User: I have an antibody Fv designed against a host cell attachment protein from Alphaproteobacteria.

Target: MQIPKGATVAVLDGQKLSLFHNTGDEANPSLTAAPTPAIDTDNKSGGVGHPSSSANPADSQQDEDGFTAGIADVLNKRAIEGKLKDLIVVAAPRALGELRKHYHQKLKDVLVGELSKDLTGHTSDDIQKAIAAA

Starting design: VH: EVQLVQSGAEVKKPGASVKVSCKASGYTFTTYEMHWVRQAPGQGLEWIGGIIIYKGETFYRRKFQGRVTMTADTSTSTVYMELSSLRSEDTAVYYCARGMFGGGWFFYWGQGTLVTVSS VL: DVQVTQSPSSLSASVGDRVTITCRSSESLLNKDGFNKLSWYLHKPGKAPQLLIYEASYLDSGVPDRFSGSGSGTDFTLTISSLQPEDFATYYCQQGYSLPWTFGQGTKVEIK

Predicted structure:
């Protein structure tokens, strides 16, 4: 897959988000780390099962799904505001599945591609190579 | 904001060729795929093939191999589909549809172009 | 090639009815990452096809939530929980697992 000039590459799983910009071009890409936005994962308290369930696998998955929904909110907002030119999503399979549930139309307009891999914690060079090999 | 605008209807005789255009706007043209799907009268949808824009690499359904050519002009953000040796059964509405990497579905479609092949 | 077959070929229904359409694939559409490469479209004469559901269960943005998709592997279902006047159309499933992409033969949903 080609990385467009000025593209945003979002690398995530259910716990972490890293953002990169292609500050090079399509022929010579250069992924530069961008500031990681604060992700609002605060679900409203007062629902059944909220605070005591962290050891339960279903509750742990809900925490990760909430984080991923928060990532979608940030990316959607940027797309709506015209601050997101082209988007490539690199996500662990479960996080990708959850993220898709929240895509706004403006985000889909600029979604170049999806890569179903957990590359959180990898270097920008590793991420770039993985996208190019795909 | 994403738009795919196709050329107008065509009437052709058997044995001729037709070239349908699909002009893209509102997105970065070169990073996507363009696919073509048709519907003959009284029939379902049929995928014809596609092109990976930045590579110029094409892939066609076997029944169209040798009769179809897909090209892209990056300076005008336009994809073309040319179908040669037309037969009456090629009468159909032809749609372009934008593909993405990792996809296998189409979020965006052109309005369609009716091609009529009559003797 | 992977074939997909819809059932029924047509049905008659009233506004408010629950409608279920099935799609069966000749091969499993479940990829290595756990995604089912099956999509659903609505098509009306004179209009472009409209994506409803992609990868078995993901609702396209702007599509009403009365539409839902389910299934895995070879068997998939599109459900319309309460049929509306604008839902009378032909519905297609489409596999995106392997080239060539293929569509089901269609299911025409008509007014009773």
């Amino acid at each position: 897959m080609q990385i467009p000039k000025g593209a945003t590459v979002a690398v995530l799983d259910g716990q972490k988000l890293s953002l990169f910009h292609n500050t090079g071009d399509e022929a010579n890409p250069s992924l530069t780390a961008a500031p990681t936005p604060a992700i609002d994962t605060d679900n409203k308290s007062g629902g059944v099962g909220h605070p005591s369930s962290s050891a339960n696998p279903a509750d742990s998955q809900q925490d990760e799904d909430g984080f991923t929904a928060g990532i979608a909110d940030v990316l959607n907002k940027r797309a709506i505001e015209g601050k997101l030119k082209d988007l490539i999503v690199v996500a662990a399979p479960r996080a990708l599945g959850e993220l898709r549930k929240h895509y706004h139309q403006k985000l889909k307009d600029v979604l170049v591609g999806e890569l179903s891999k957990d590359l959180t914690g990898h270097t920008s060079d590793d991420i770039q190579k993985a996208i190019a090999a795909a | 904001e994403v738009q795919l605008v196709q050329s107008g209807a065509e009437v052709k005789k058997p044995g001729a060729s037709v070239k349908v255009s699909c002009k893209a706007s509102g997105y970065t043209f070169t990073t996507y795929e363009m696919h073509w799907v048709r519907q003959a009268p009284g029939q379902g949808l049929e995928w014809i093939g596609g092109i990976i824009i930045y590579k110029g690499e094409t892939f066609y359904r076997r029944k169209f191999q040798g009769r179809v050519t897909m090209t892209a002009d990056t300076s005008t953000s336009t994809v073309y589909m040319e179908l040669s040796s037309l037969r009456s059964e090629d009468t159909a509405v032809y749609y372009c549809a934008r593909g993405m990497f990792g996809g296998g579905w189409f979020f965006y479609w052109g309005q369609g172009t009716l091609v009529t092949v009559s003797s | 090639d992977v074939q997909v077959t819809q059932s029924p070929s047509s049905l008659s229904a009233s506004v408010g009815d629950r409608v279920t359409i099935t799609c069966r694939s000749s091969e499993s559409l479940l990829n290595k990452d756990g995604f089912n490469k099956l999509s659903w479209y609505l098509h009306k004469p004179g209009k472009a096809p409209q994506l409803l559901i992609y990868e078995a269960s993901y609702l396209d943005s702007g599509v009403p939530d009365r539409f839902s998709g389910s299934g895995s592997g070879t068997d998939f279902t599109l459900t319309i929980s309460s049929l509306q006047p604008e839902d009378f159309a032909t519905y297609y499933c489409q596999q995106g697992y392997s080239l060539p992409w293929t569509f089901g033969q269609g299911t025409k949903v008509e007014i009773k």

How does it sit?

Advisor: Its heavy chain (HC) covers target residues Lys108 to Glu114, where HC Phe101 pairs backbone to backbone with Val112 and Glu114. Its light chain (LC) lies along the target helix containing Arg100 and forms salt bridges to Arg100 and Lys108.

All structures and outcomes here are computed, and none is confirmed by experiment. Numbering is sequential along each chain, and residues without an HC or LC label belong to the target.

User: Suppose the first trial introduces HC Tyr32Phe + HC Phe101Glu. What happens to binding?

Advisor: It probably weakens greatly, so the start remains the baseline. HC Tyr32 loses the hydroxyl that likely makes its hydrogen bond to the Leu111 backbone. In CDR-H3, a charge replaces the ring resting against Met1 and Ala134. Either could hurt, but the variant cannot be placed reliably.

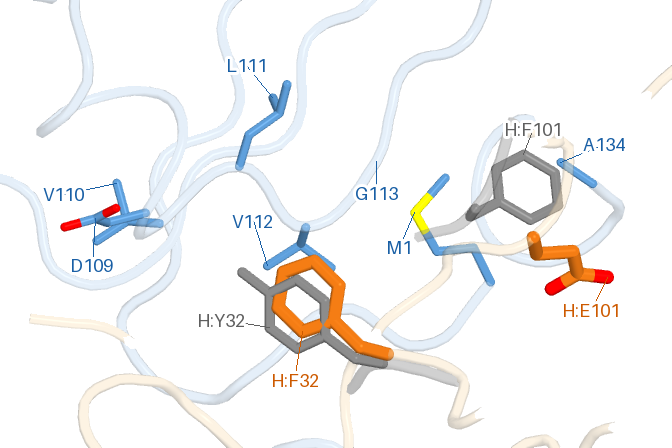
HC Tyr32Phe + HC Phe101Glu is overlaid on the baseline pose near Met1, Leu111 and Ala134, with old side chains gray, new ones orange and target residues blue. Only one of the repeated predictions is pictured each time, with dashes for its possible hydrogen bonds; some don't hold up in repeat predictions, and the text doesn't count them.

User: True or false: HC Thr31Ser + LC Asp33Trp binds less tightly than the baseline.

Advisor: True, far less tightly in the prediction. HC Thr31 touches Pro4, and LC Asp33, in CDR-L1, touches Ser116. A bulky tryptophan may not fit there, though the new contacts are uncertain and neither mutation can be singled out.

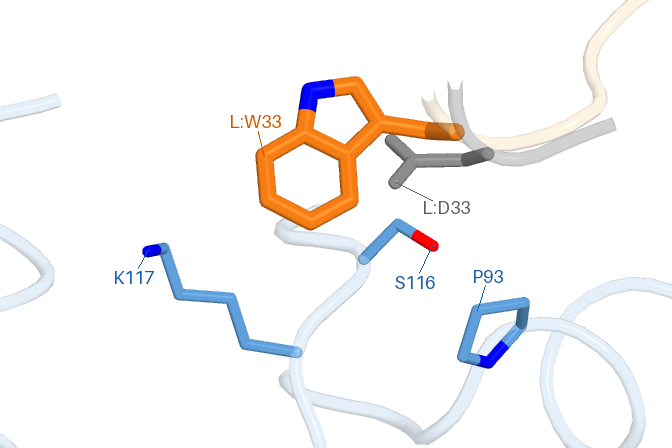
LC Asp33Trp is overlaid near Pro93, Ser116 and Lys117.

User: True or false: with HC Tyr27Asn + HC Arg98Thr, the antibody no longer binds as well.

Advisor: True, predicted binding falls sharply. HC Tyr27 only grazes Asp109, whereas HC Arg98, at the base of CDR-H3, hydrogen-bonds to the backbone of Lys108 and Asp109. Threonine is probably too short to do that, although no dependable structure shows it.

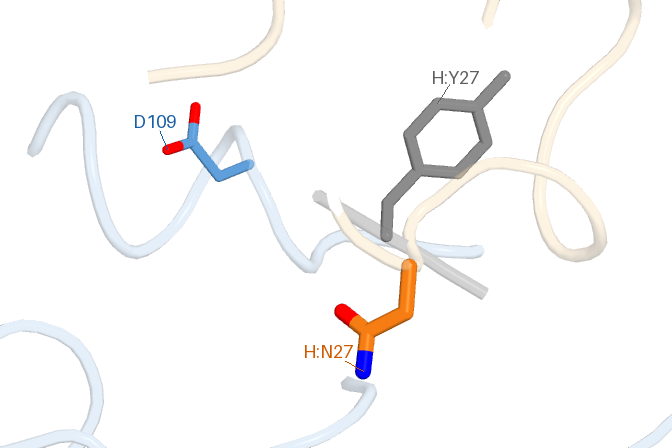
HC Tyr27Asn is overlaid beside Asp109.

User: Is HC Thr31Ala something I'd regret ordering?

Advisor: No, it improves predicted binding and becomes the baseline. This CDR-H1 position trades its contact with Pro4 for one with Val112, and neighboring HC Tyr32 gains a hydrogen bond to the Val110 backbone. A small nonpolar side chain may let the loop settle closer.

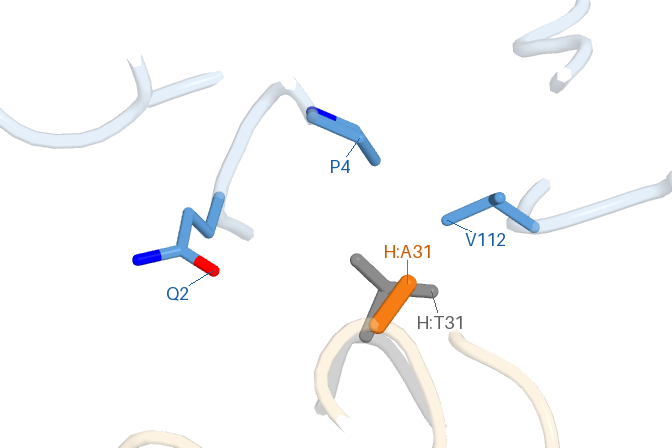
HC Thr31Ala is shown with Gln2, Pro4 and Val112.

User: Suppose HC Tyr108Gln goes in next. What happens?

Advisor: Binding likely becomes much weaker. In CDR-H3, HC Tyr108 hydrogen-bonds to Gln105 and Asp109 while lying against the latter. The variant has no trustworthy pose. Since glutamine can also form hydrogen bonds, the ring's reach and packing may be what is missing.

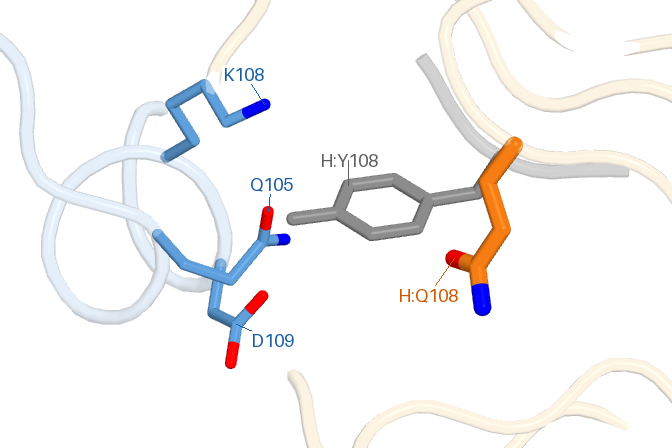
HC Tyr108Gln is overlaid near Gln105, Lys108 and Asp109.

User: True or false: the HC Phe101Trp variant binds less tightly than the baseline.

Advisor: True, by a wide predicted margin. Tryptophan keeps the contacts with Met1 and Ala134 and adds packing against Gly113, Glu114 and Leu115, but the backbone bond to Val112 disappears. The pose shifts, loosening HC Tyr108 from Asp109 and LC Tyr58 from Arg100. The larger ring seems to gain local contact at the wider interface's expense.

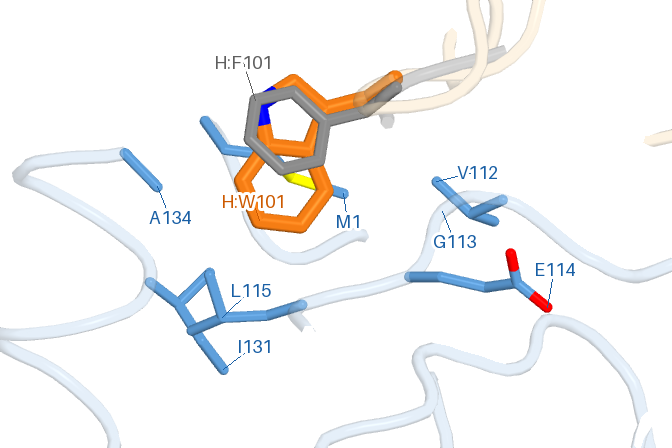
HC Phe101Trp is shown with Met1, Val112, Glu114, Leu115 and Ala134.

User: True or false: with HC Arg98Thr + LC Tyr54His, binding no longer matches the baseline.

Advisor: True, it is expected to be far worse. The arginine that bonds to the target backbone is removed again, and a smaller ring replaces the framework tyrosine lying against Arg100. Both could cost contact, but the resulting arrangement is unclear.

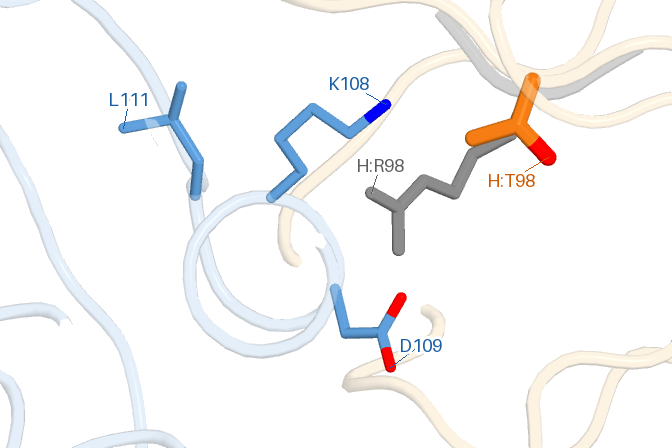
HC Arg98Thr is overlaid near Lys108, Asp109 and Leu111.

User: Would I regret ordering LC Asp33Pro + LC Asp60His?

Advisor: Probably, as computed binding gets much worse, with no settled pose. In the baseline, LC Asp33 touches Pro93 and Ser116, and LC Asp60, in CDR-L2, forms the salt bridge to Lys108. Proline may distort its loop, while histidine gives up the negative charge that suits lysine.

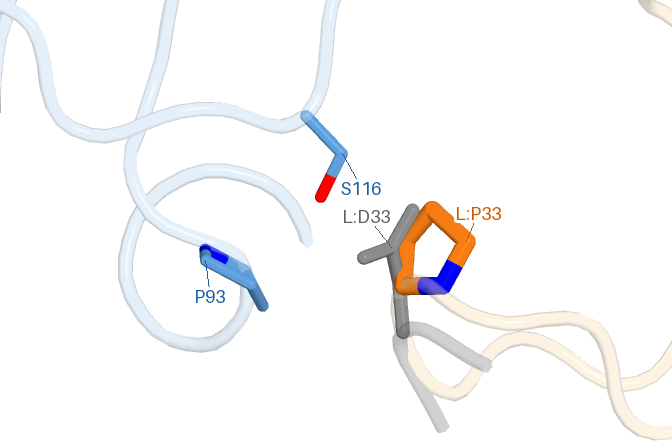
LC Asp33Pro is overlaid near Pro93 and Ser116.

User: Suppose the binder carries HC Met100Pro + HC Phe101Trp. How does it fare?

Advisor: It probably binds far more weakly. HC Met100 lies along Leu111, Gly113 and Glu114, and proline could bend CDR-H3 away from that stretch. The new contacts are unknown, however, and tryptophan is already harmful alone, so proline's share cannot be judged.

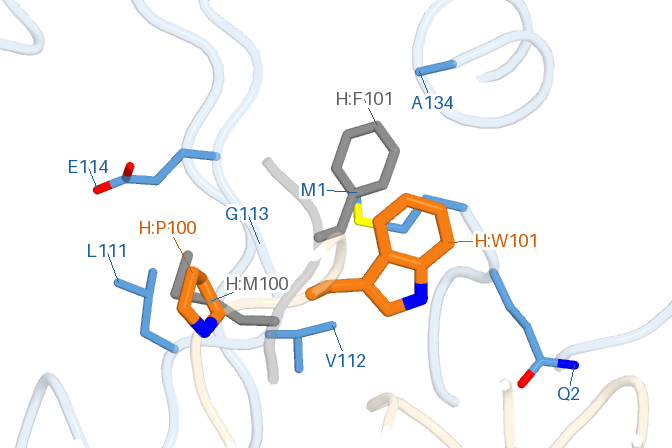
HC Met100Pro + HC Phe101Trp is overlaid near Met1 and Leu111 through Glu114.

User: True or false: HC Arg98His binds less tightly than the baseline.

Advisor: True, the predicted loss is large, and this trial isolates the position. No reliable pose emerges, but histidine, like threonine, is shorter than arginine and mostly uncharged. It plausibly cannot reach the backbone carbonyls of Lys108 and Asp109.

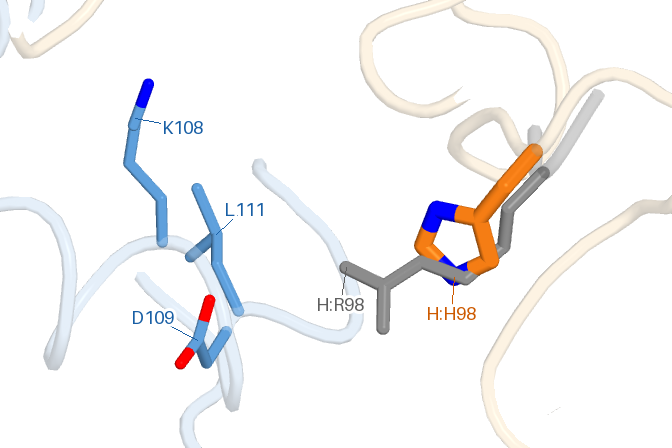
HC Arg98His is overlaid near Lys108, Asp109 and Leu111.

User: True or false: with HC Tyr32Arg + LC Tyr58Ser, the antibody no longer binds as well.

Advisor: False, it is predicted to bind better, and both mutations enter the baseline. HC Arg32 keeps tyrosine's bonds to the Val110 and Leu111 backbone, adds one to the Asp109 backbone, and forms a salt bridge with Asp86. Nearby, HC Thr28 and HC Ala31 pick up Pro4, and HC Thr30 hydrogen-bonds to Gln2.

In exchange, HC Phe101 loses its bond to Val112, and LC Ser58 merely brushes Lys101, where tyrosine covers Gly97, Arg100 and Lys101. The contacts suggest that a positive charge suits this patch of oxygens, but neither mutation is tested alone.

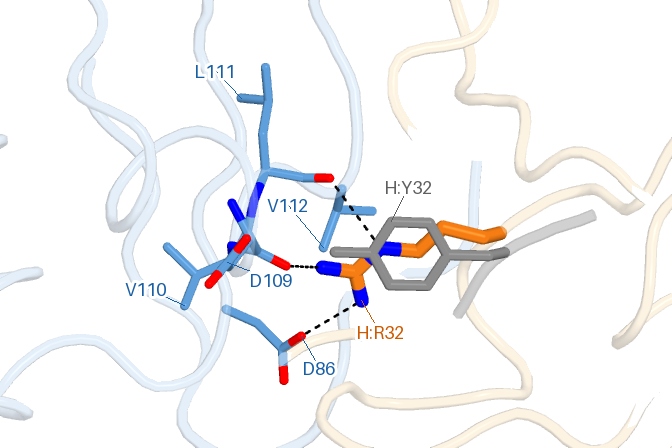
HC Tyr32Arg is shown with Asp86 and Asp109 through Val112.

User: On this baseline, is HC Phe101Trp an order I'd regret?

Advisor: Probably, since modelled binding again drops steeply. Tryptophan keeps the Glu114 backbone bond and reaches Leu115, but HC Tyr54 loses its hold on Met1 and HC Met100 leaves Gly113. The extra bulk appears to displace its neighbors.

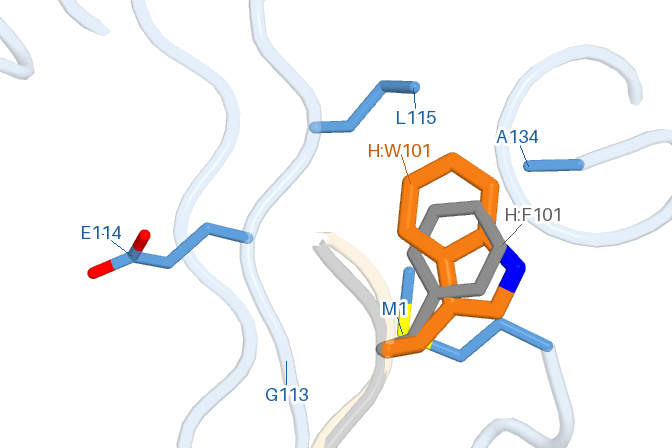
HC Phe101Trp is shown with Met1, Gly113, Glu114 and Leu115.

User: Suppose the next trial is HC Arg32Tyr + HC Phe101Trp. What happens?

Advisor: Binding likely weakens greatly. Tyrosine cannot keep the Asp86 salt bridge, and tryptophan presumably crowds the site near Met1 again, though this variant's placement is too uncertain to tell.

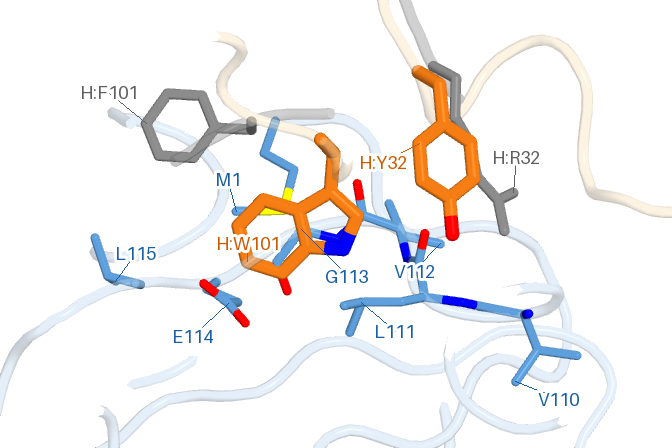
HC Arg32Tyr + HC Phe101Trp is overlaid near Met1 and Val110 through Leu115.

User: True or false: HC Met100Ile + LC Ser58Tyr binds less tightly than the baseline.

Advisor: False, predicted binding is tighter, and both are kept. HC Ile100 touches Leu111, Gly113 and Glu114 just as methionine does, while the restored LC Tyr58 covers Gly97 and Arg100. HC Phe101 regains its Val112 bond, although HC Arg32 loses its bonds to the Asp109 and Val110 backbone, and HC Arg98 its bond to Lys108. Branched isoleucine may steady the loop, or the restored ring may supply the gain.

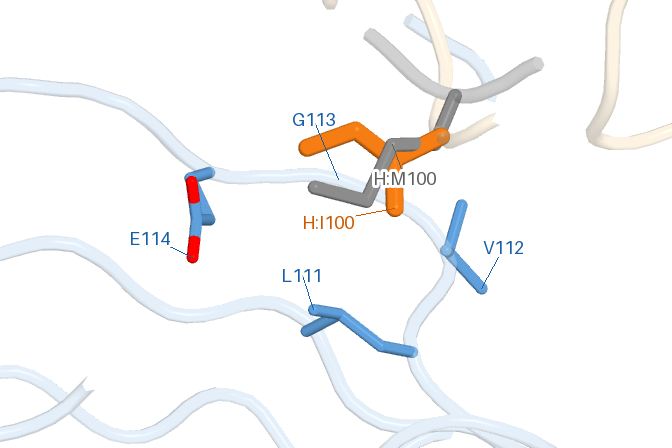
HC Met100Ile is shown with Leu111 through Glu114.

User: Which design ranks best overall, and what does this target want?

Advisor: The best carries HC Thr31Ala + HC Tyr32Arg + HC Met100Ile. It is predicted to bind far better than the start, with a confidently modelled interface.

Final design: VH: EVQLVQSGAEVKKPGASVKVSCKASGYTFTAREMHWVRQAPGQGLEWIGGIIIYKGETFYRRKFQGRVTMTADTSTSTVYMELSSLRSEDTAVYYCARGIFGGGWFFYWGQGTLVTVSS VL: DVQVTQSPSSLSASVGDRVTITCRSSESLLNKDGFNKLSWYLHKPGKAPQLLIYEASYLDSGVPDRFSGSGSGTDFTLTISSLQPEDFATYYCQQGYSLPWTFGQGTKVEIK

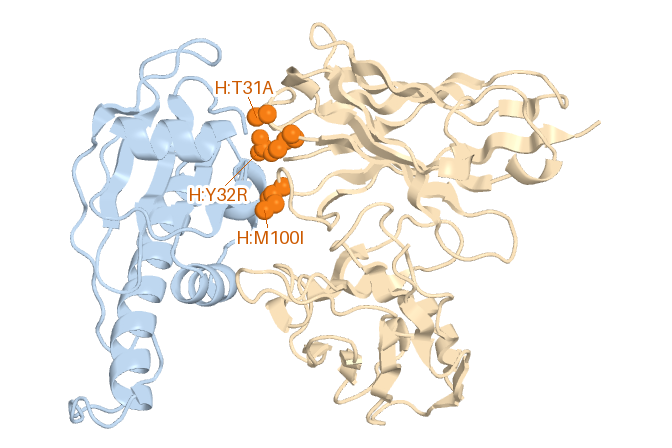
The final complex shows the target in pale blue and the binder in pale orange, with side chains that differ from the start as orange spheres.

Along the target's Leu111 to Glu114 stretch, the predictions favor a small alanine at HC 31, an arginine at HC 32 that reaches Asp86, a hydrophobic side chain at HC 100 and phenylalanine at HC 101. They also favor keeping HC Tyr108 beside Gln105 and Asp109, and keeping HC Arg98, although its contacts fade in the final model.

On the light chain, where the evidence comes only from paired mutations, they favor tyrosines at LC 54 and LC 58 against Arg100, and aspartates at LC 33 by Ser116 and LC 60 opposite Lys108. The clearest changes to avoid are shorter side chains at HC 98 or HC 108, and tryptophan at HC 101, whose added contacts come with losses elsewhere.